Substitutions in a minibinder against a cupin domain protein

The target is the (S)-ureidoglycine aminohydrolase cupin domain-containing protein from Actinomycetes.

Target sequence: MTDHLLAPNAVLQGADVALADNPLAPEDVVAGSPRSGIVSLAAVGDTEVGVWELGVGVVQDTEVDEAFVVLSGEATVDFADGTPSLELRAGSIGRLAAGARTTWTVRETLRKVYVA

Starting binder sequence: SEIEELWEDAKEHYVYLEEAIVETKEQLKNPEEVENPEGLSEEELRAELAARLDRNKKKLPMTQVIIDRLKKEVEEENQ

All structures and outcomes described here are computed predictions, not experimental measurements.

1. The starting binder is the first reference, the design to beat. Its H13, on helix 1, hydrogen-bonds to the backbone of target E27 and V29 and rests against E27 and V30. Is binding enhanced by H13M? Prediction: No, essentially unaltered. Methionine keeps the contact with target V30 but gives up the hydrogen bonds, and binder K59 loses its salt bridge to target D28. Nonpolar contact may make up the difference. The reference keeps H13.

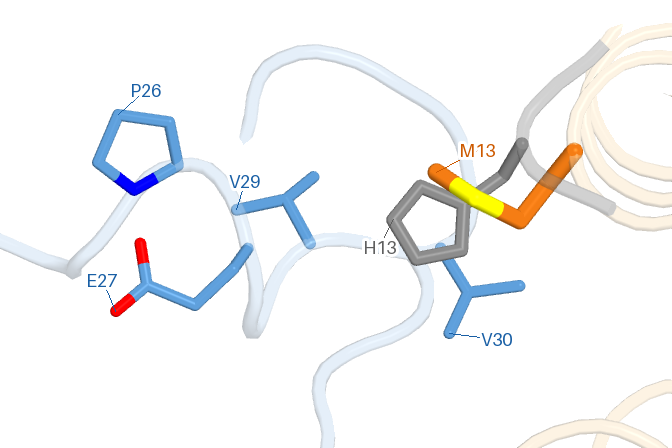
H13M near target E27, V29 and V30, with the old side chain gray, the new one orange and target residues blue. Throughout, dashed lines are the polar contacts of just the one model drawn; the description keeps to bonds found in a majority of the models.

2. Binder A10, on helix 1, only grazes target V30 and A31. Is the A10E design better, worse or the same as the reference for binding? Prediction: Worse. Glutamate makes only glancing contact with target V30, A31 and V58, while binder H13 loses its backbone hydrogen bonds. A longer, charged side chain probably fits poorly against this nonpolar patch.

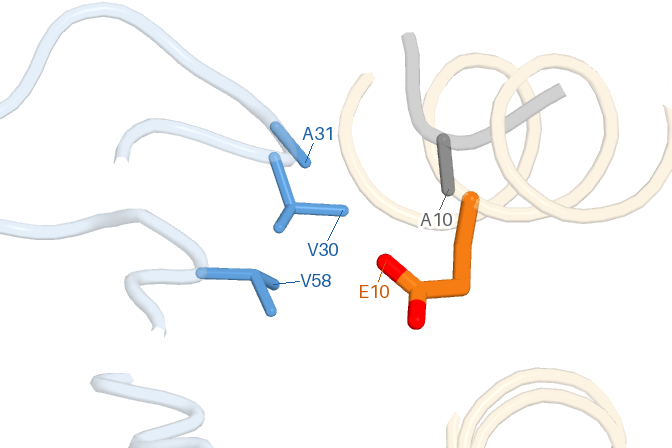
A10E beside target V30, A31 and V58.

3. A10R puts arginine in place of the same small binder residue, next to target V30 and A31. Would it disrupt binding? Prediction: Yes, binding is severely disrupted. The binder cannot be placed reliably on the target, so its new contacts are unknown. There may simply be too little room for arginine.

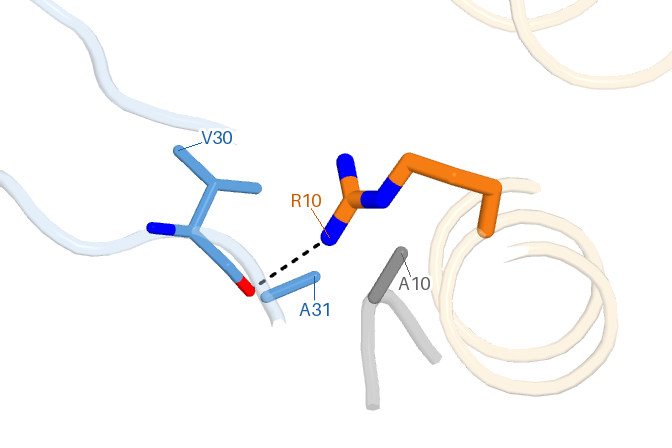
A10R with target V30 and A31.

4. Binder D9, on helix 1, lies against target A31 and hydrogen-bonds to the backbone of G32. Would D9V be a step backward? Prediction: Yes, binding worsens sharply. No dependable bound arrangement emerges. Valine's side chain cannot form a hydrogen bond, which suggests that the aspartate helps anchor the helix to this target loop.

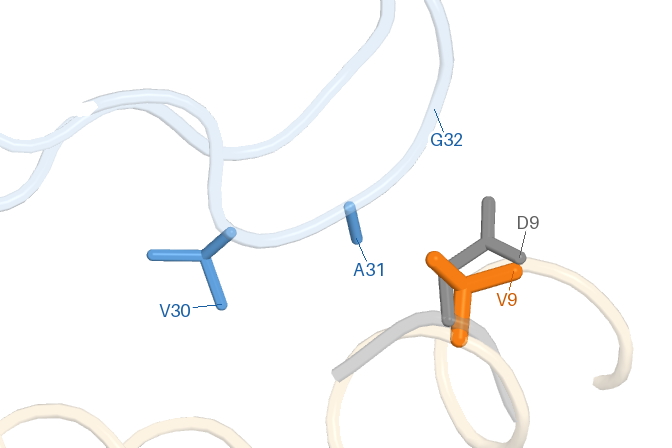
D9V alongside target V30, A31 and G32.

5. On helix 2, binder R69 forms a salt bridge with target D78 but also sits near the positive charge of target R107. What does R69T do to binding? Prediction: Nothing notable; binding holds steady. Threonine makes no lasting contact with the target. Losing an attraction and a repulsion together may roughly cancel out, and the reference keeps R69.

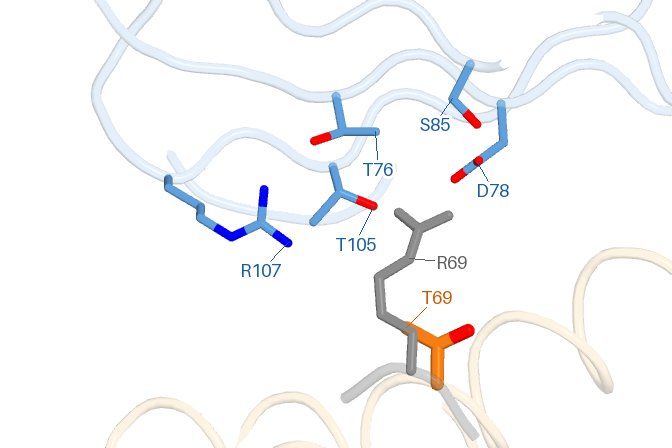
R69T with target D78, T105 and R107.

6. Binder T63, on helix 2, lightly brushes target V30 and Q60. Should T63M be prioritized when choosing which binders to make? Prediction: No particular reason; binding is unchanged. Methionine settles against target V30, while binder H13 loses its hydrogen bonds to target E27 and V29. The gain may offset the loss, and the substitution is not kept.

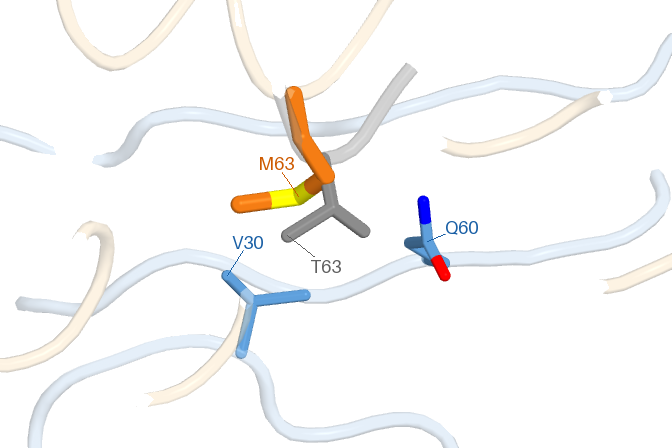
T63M near target V30 and Q60.

7. Binder K58, on helix 2, only just reaches target R101. Is binding enhanced by K58F? Prediction: No, essentially unaltered. The ring lies against target A80 and R101, and binder D54 gains a salt bridge to that arginine, but binder K59 loses its hydrogen bond to the backbone of target E27. The exchange appears about even, so the reference stands.

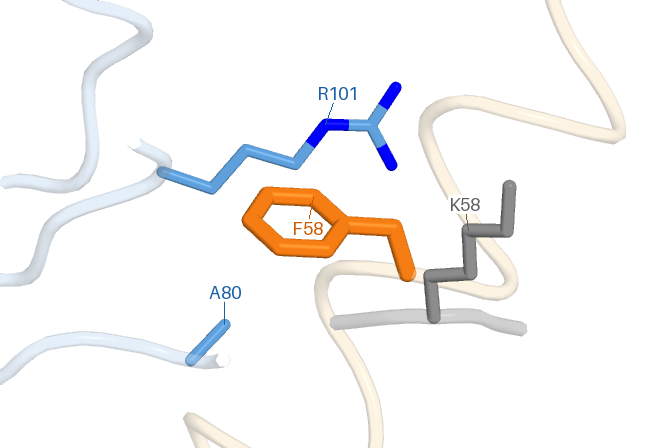
K58F beside target A80 and R101.

8. R69D reverses the charge of the binder residue that pairs with target D78 and lies near target R107. Does this design bind better than the reference, worse or the same? Prediction: About the same. Aspartate finds no steady partner. Elsewhere, binder A10 gains a backbone hydrogen bond with target V30, and binder K59 loses its bond to target E27. As with threonine, the salt bridge seems dispensable.

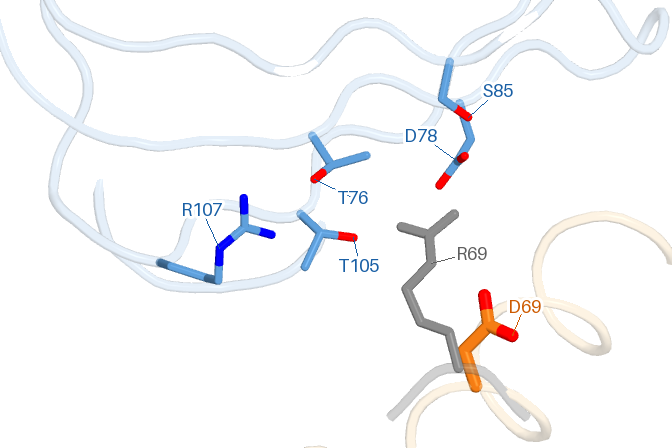
R69D with target D78, T105 and R107.

9. Binder L6, on helix 1, rests against target A31. Would L6R disrupt binding? Prediction: Yes, binding is badly disrupted. The modelled complex is too uncertain for its contacts to be read. A plausible cause is that arginine brings a long, charged side chain into a place that suits nonpolar packing.

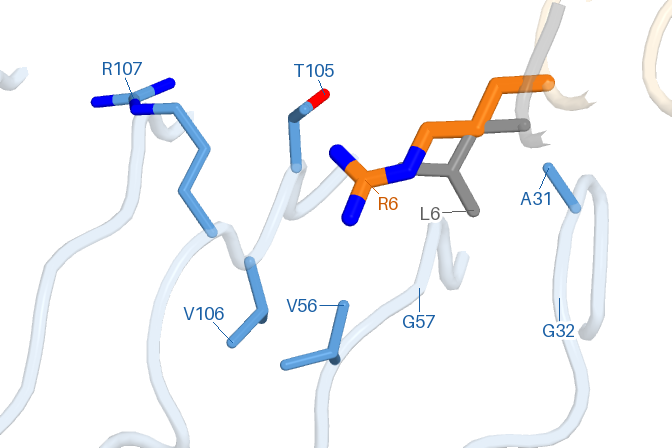
L6R among target A31, G32, V56, G57 and R107.

10. H13I replaces the binder histidine that bonds to the backbone of target E27 and V29 and touches V30. Would it be a step backward? Prediction: Yes, binding worsens greatly. The binder finds no convincing position on the target. Lost hydrogen bonds alone are an unlikely cause, since methionine lacks them too. Isoleucine branches close to the backbone and may not fit where the more flexible methionine can.

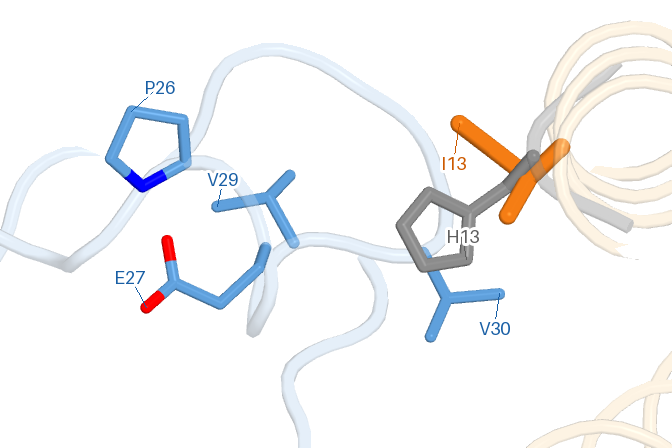
H13I near target E27, V29 and V30.

11. A10F places an aromatic ring where the binder's alanine skims target V30 and A31. What does it do to binding? Prediction: It weakens binding drastically. No trustworthy structure of the complex results. With acidic, basic and aromatic replacements all faring worse than alanine, size is the likeliest shared problem.

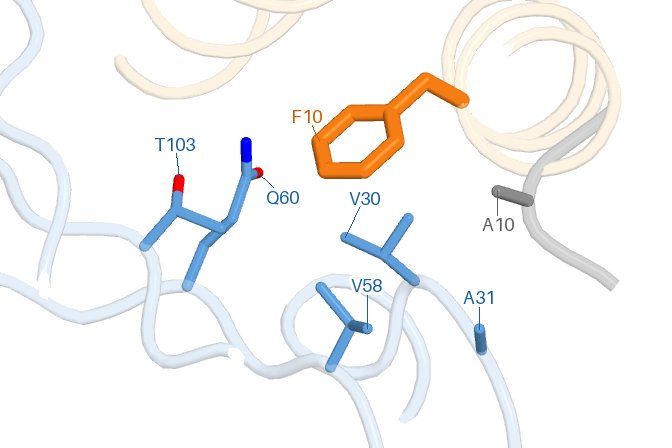
A10F with target V30, A31, V58 and Q60.

12. Binder K59, on helix 2, hydrogen-bonds to the backbone of target E27 and forms a salt bridge with D28. Should K59R be prioritized? Prediction: Yes, prioritize it; binding rises. Arginine preserves both interactions and also leans on target Q60, although binder H13 lets go of target E27. The broad guanidinium group probably offers more contact surface while supplying the same charge. This design becomes the reference.

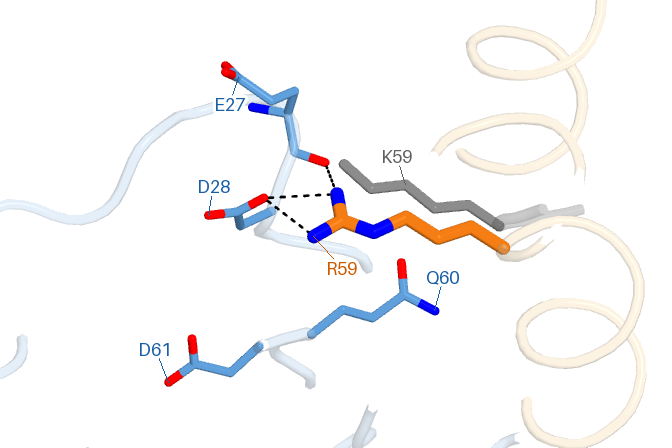
K59R beside target E27, D28 and Q60.

13. Binder M62, on helix 2, nestles against target D78, F79, A80 and T103. Is binding enhanced by M62Y? Prediction: No, greatly diminished. Tyrosine retains those neighbors, reaches target R101 and adds hydrogen bonds to D78 and T103, while binder I66 separates from target V58. The contacts do not readily explain so large a drop, though the rigid ring may shift the helix. M62 stays.

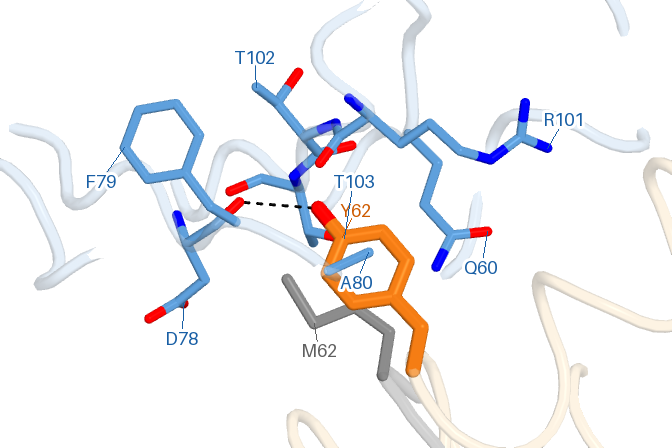
M62Y among target D78, F79, A80, R101 and T103.

14. Binder E2, at the start of helix 1, makes only faint contact with target V56. Is the E2M design better, worse or the same as the reference for binding? Prediction: Better. Methionine sits against target V56, with no other contacts changing. A nonpolar side chain is probably a better partner for valine than a charged one. E2M joins K59R in the reference.

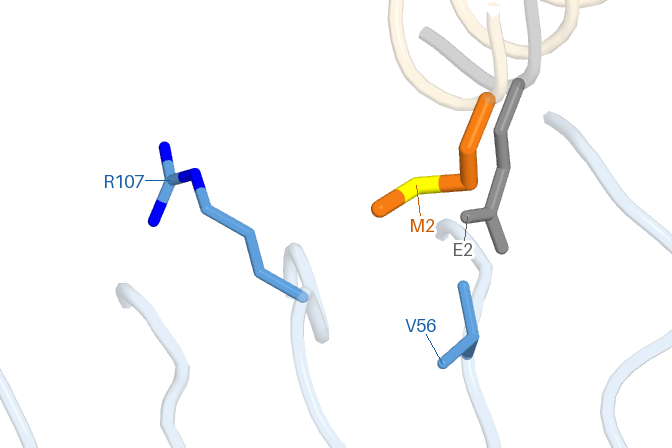
E2M near target V56 and R107.

15. R69Y puts tyrosine at the binder position that pairs with target D78, close to target R107. Would it disrupt binding? Prediction: Yes, binding is strongly disrupted. Tyrosine scarcely meets target T105 and R107, and binder E73 loses its salt bridge to that arginine, despite gains at binder Y16 and T63. Threonine and aspartate are tolerated in the starting binder, so the ring's bulk is a likelier cause than the missing arginine. The reference is unchanged.

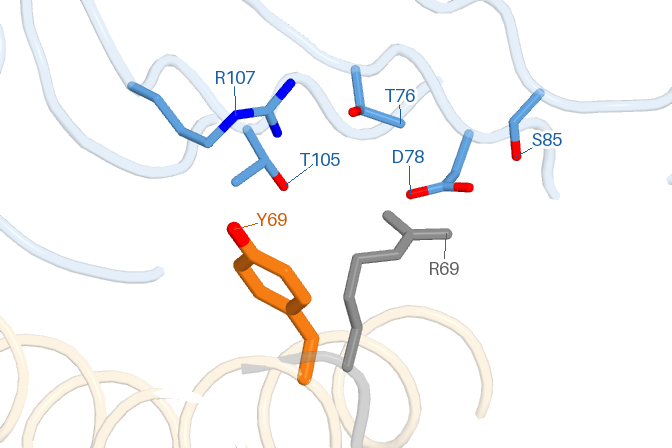
R69Y with target D78, T105 and R107.

16. In the current reference, binder K58 lies against target R101, bringing like charges together. Would K58W be a step backward? Prediction: No, a step forward for binding. Tryptophan spreads across target D61, A80, R101 and T102, and binder R59 and T63 gain hydrogen bonds to target Q60. Phenylalanine also removes the charge, without benefit in the starting binder, so the larger ring's reach may be what matters, though the backgrounds differ. K58W is carried forward with E2M and K59R.

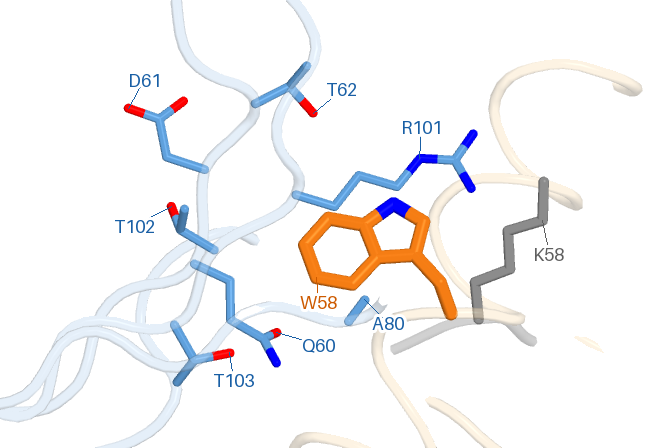
K58W among target D61, A80, R101 and T102.

17. Binder R59 now bonds to the backbone of target E27, pairs with D28, and both touches and hydrogen-bonds to Q60. What does restoring lysine with R59K do to binding? Prediction: It weakens binding. Lysine holds on to target D28 and Q60 but loses the bond to E27, which binder H13 picks up, and binder W58 trades target A80 for Q60. Arginine seems better able to span this site, and it remains in the reference.

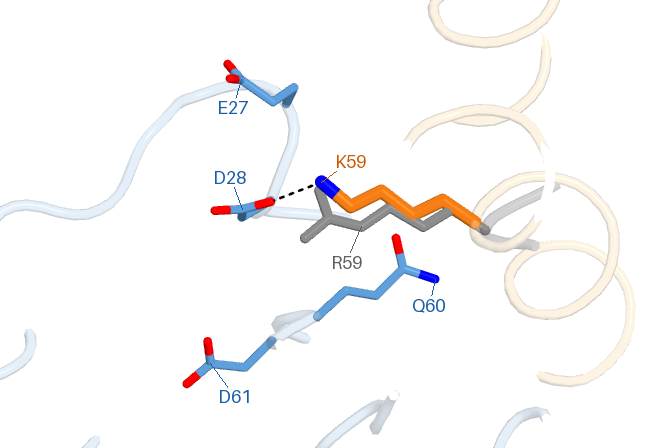
R59K beside target E27, D28 and Q60.

18. Binder D54, on helix 2, forms a salt bridge with target R101. Should D54E be prioritized? Prediction: No particular reason; binding is unchanged. Glutamate makes the same salt bridge, probably because the flexible arginine can accommodate either length of acidic side chain. The reference keeps D54.

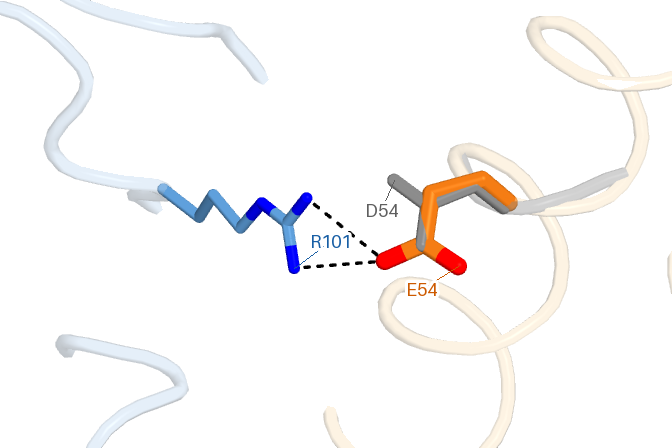
D54E with target R101.

The best design overall carries E2M, K58W and K59R. It is predicted to bind far better than the starting binder, and its interface is modelled with confidence.

Final binder sequence: SMIEELWEDAKEHYVYLEEAIVETKEQLKNPEEVENPEGLSEEELRAELAARLDRNKWRLPMTQVIIDRLKKEVEEENQ

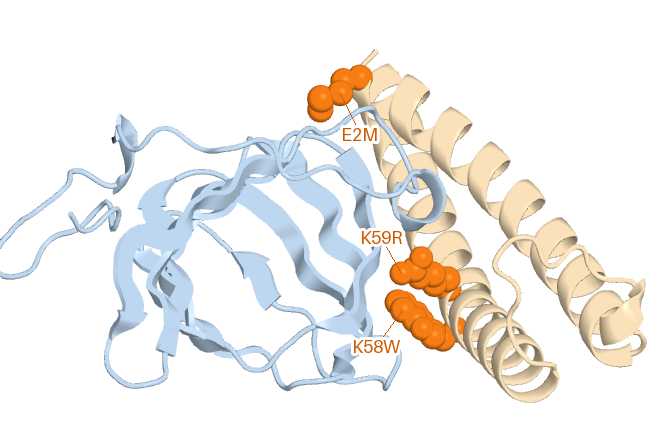
The whole final complex, with the target pale blue, the binder pale orange and the side chains that differ from the start as orange spheres.

On helix 1, the predictions favor a close fit to the target loop from V29 to G32. That means nonpolar leucine at binder position 6, a hydrogen-bonding aspartate at 9 and a small alanine at 10. Position 13 accepts histidine or methionine, and methionine at 2 extends the nonpolar contact to target V56.

On helix 2, they favor a broad tryptophan ring at binder position 58, against target R101 and its neighbors, and arginine at 59 to engage target E27, D28 and Q60. Flexible methionine suits position 62, and either acidic residue serves at 54. Binder I66 lies against target V58 and T103, and binder E73 pairs with target R107, though neither is tested by substitution. Binder position 63 tolerates methionine, and 69 tolerates threonine or aspartate.

The predictions argue against enlarging binder A10, and against arginine at 6, valine at 9, isoleucine at 13 and tyrosine at 62 or 69. As M62Y shows, added contacts do not by themselves mean stronger predicted binding.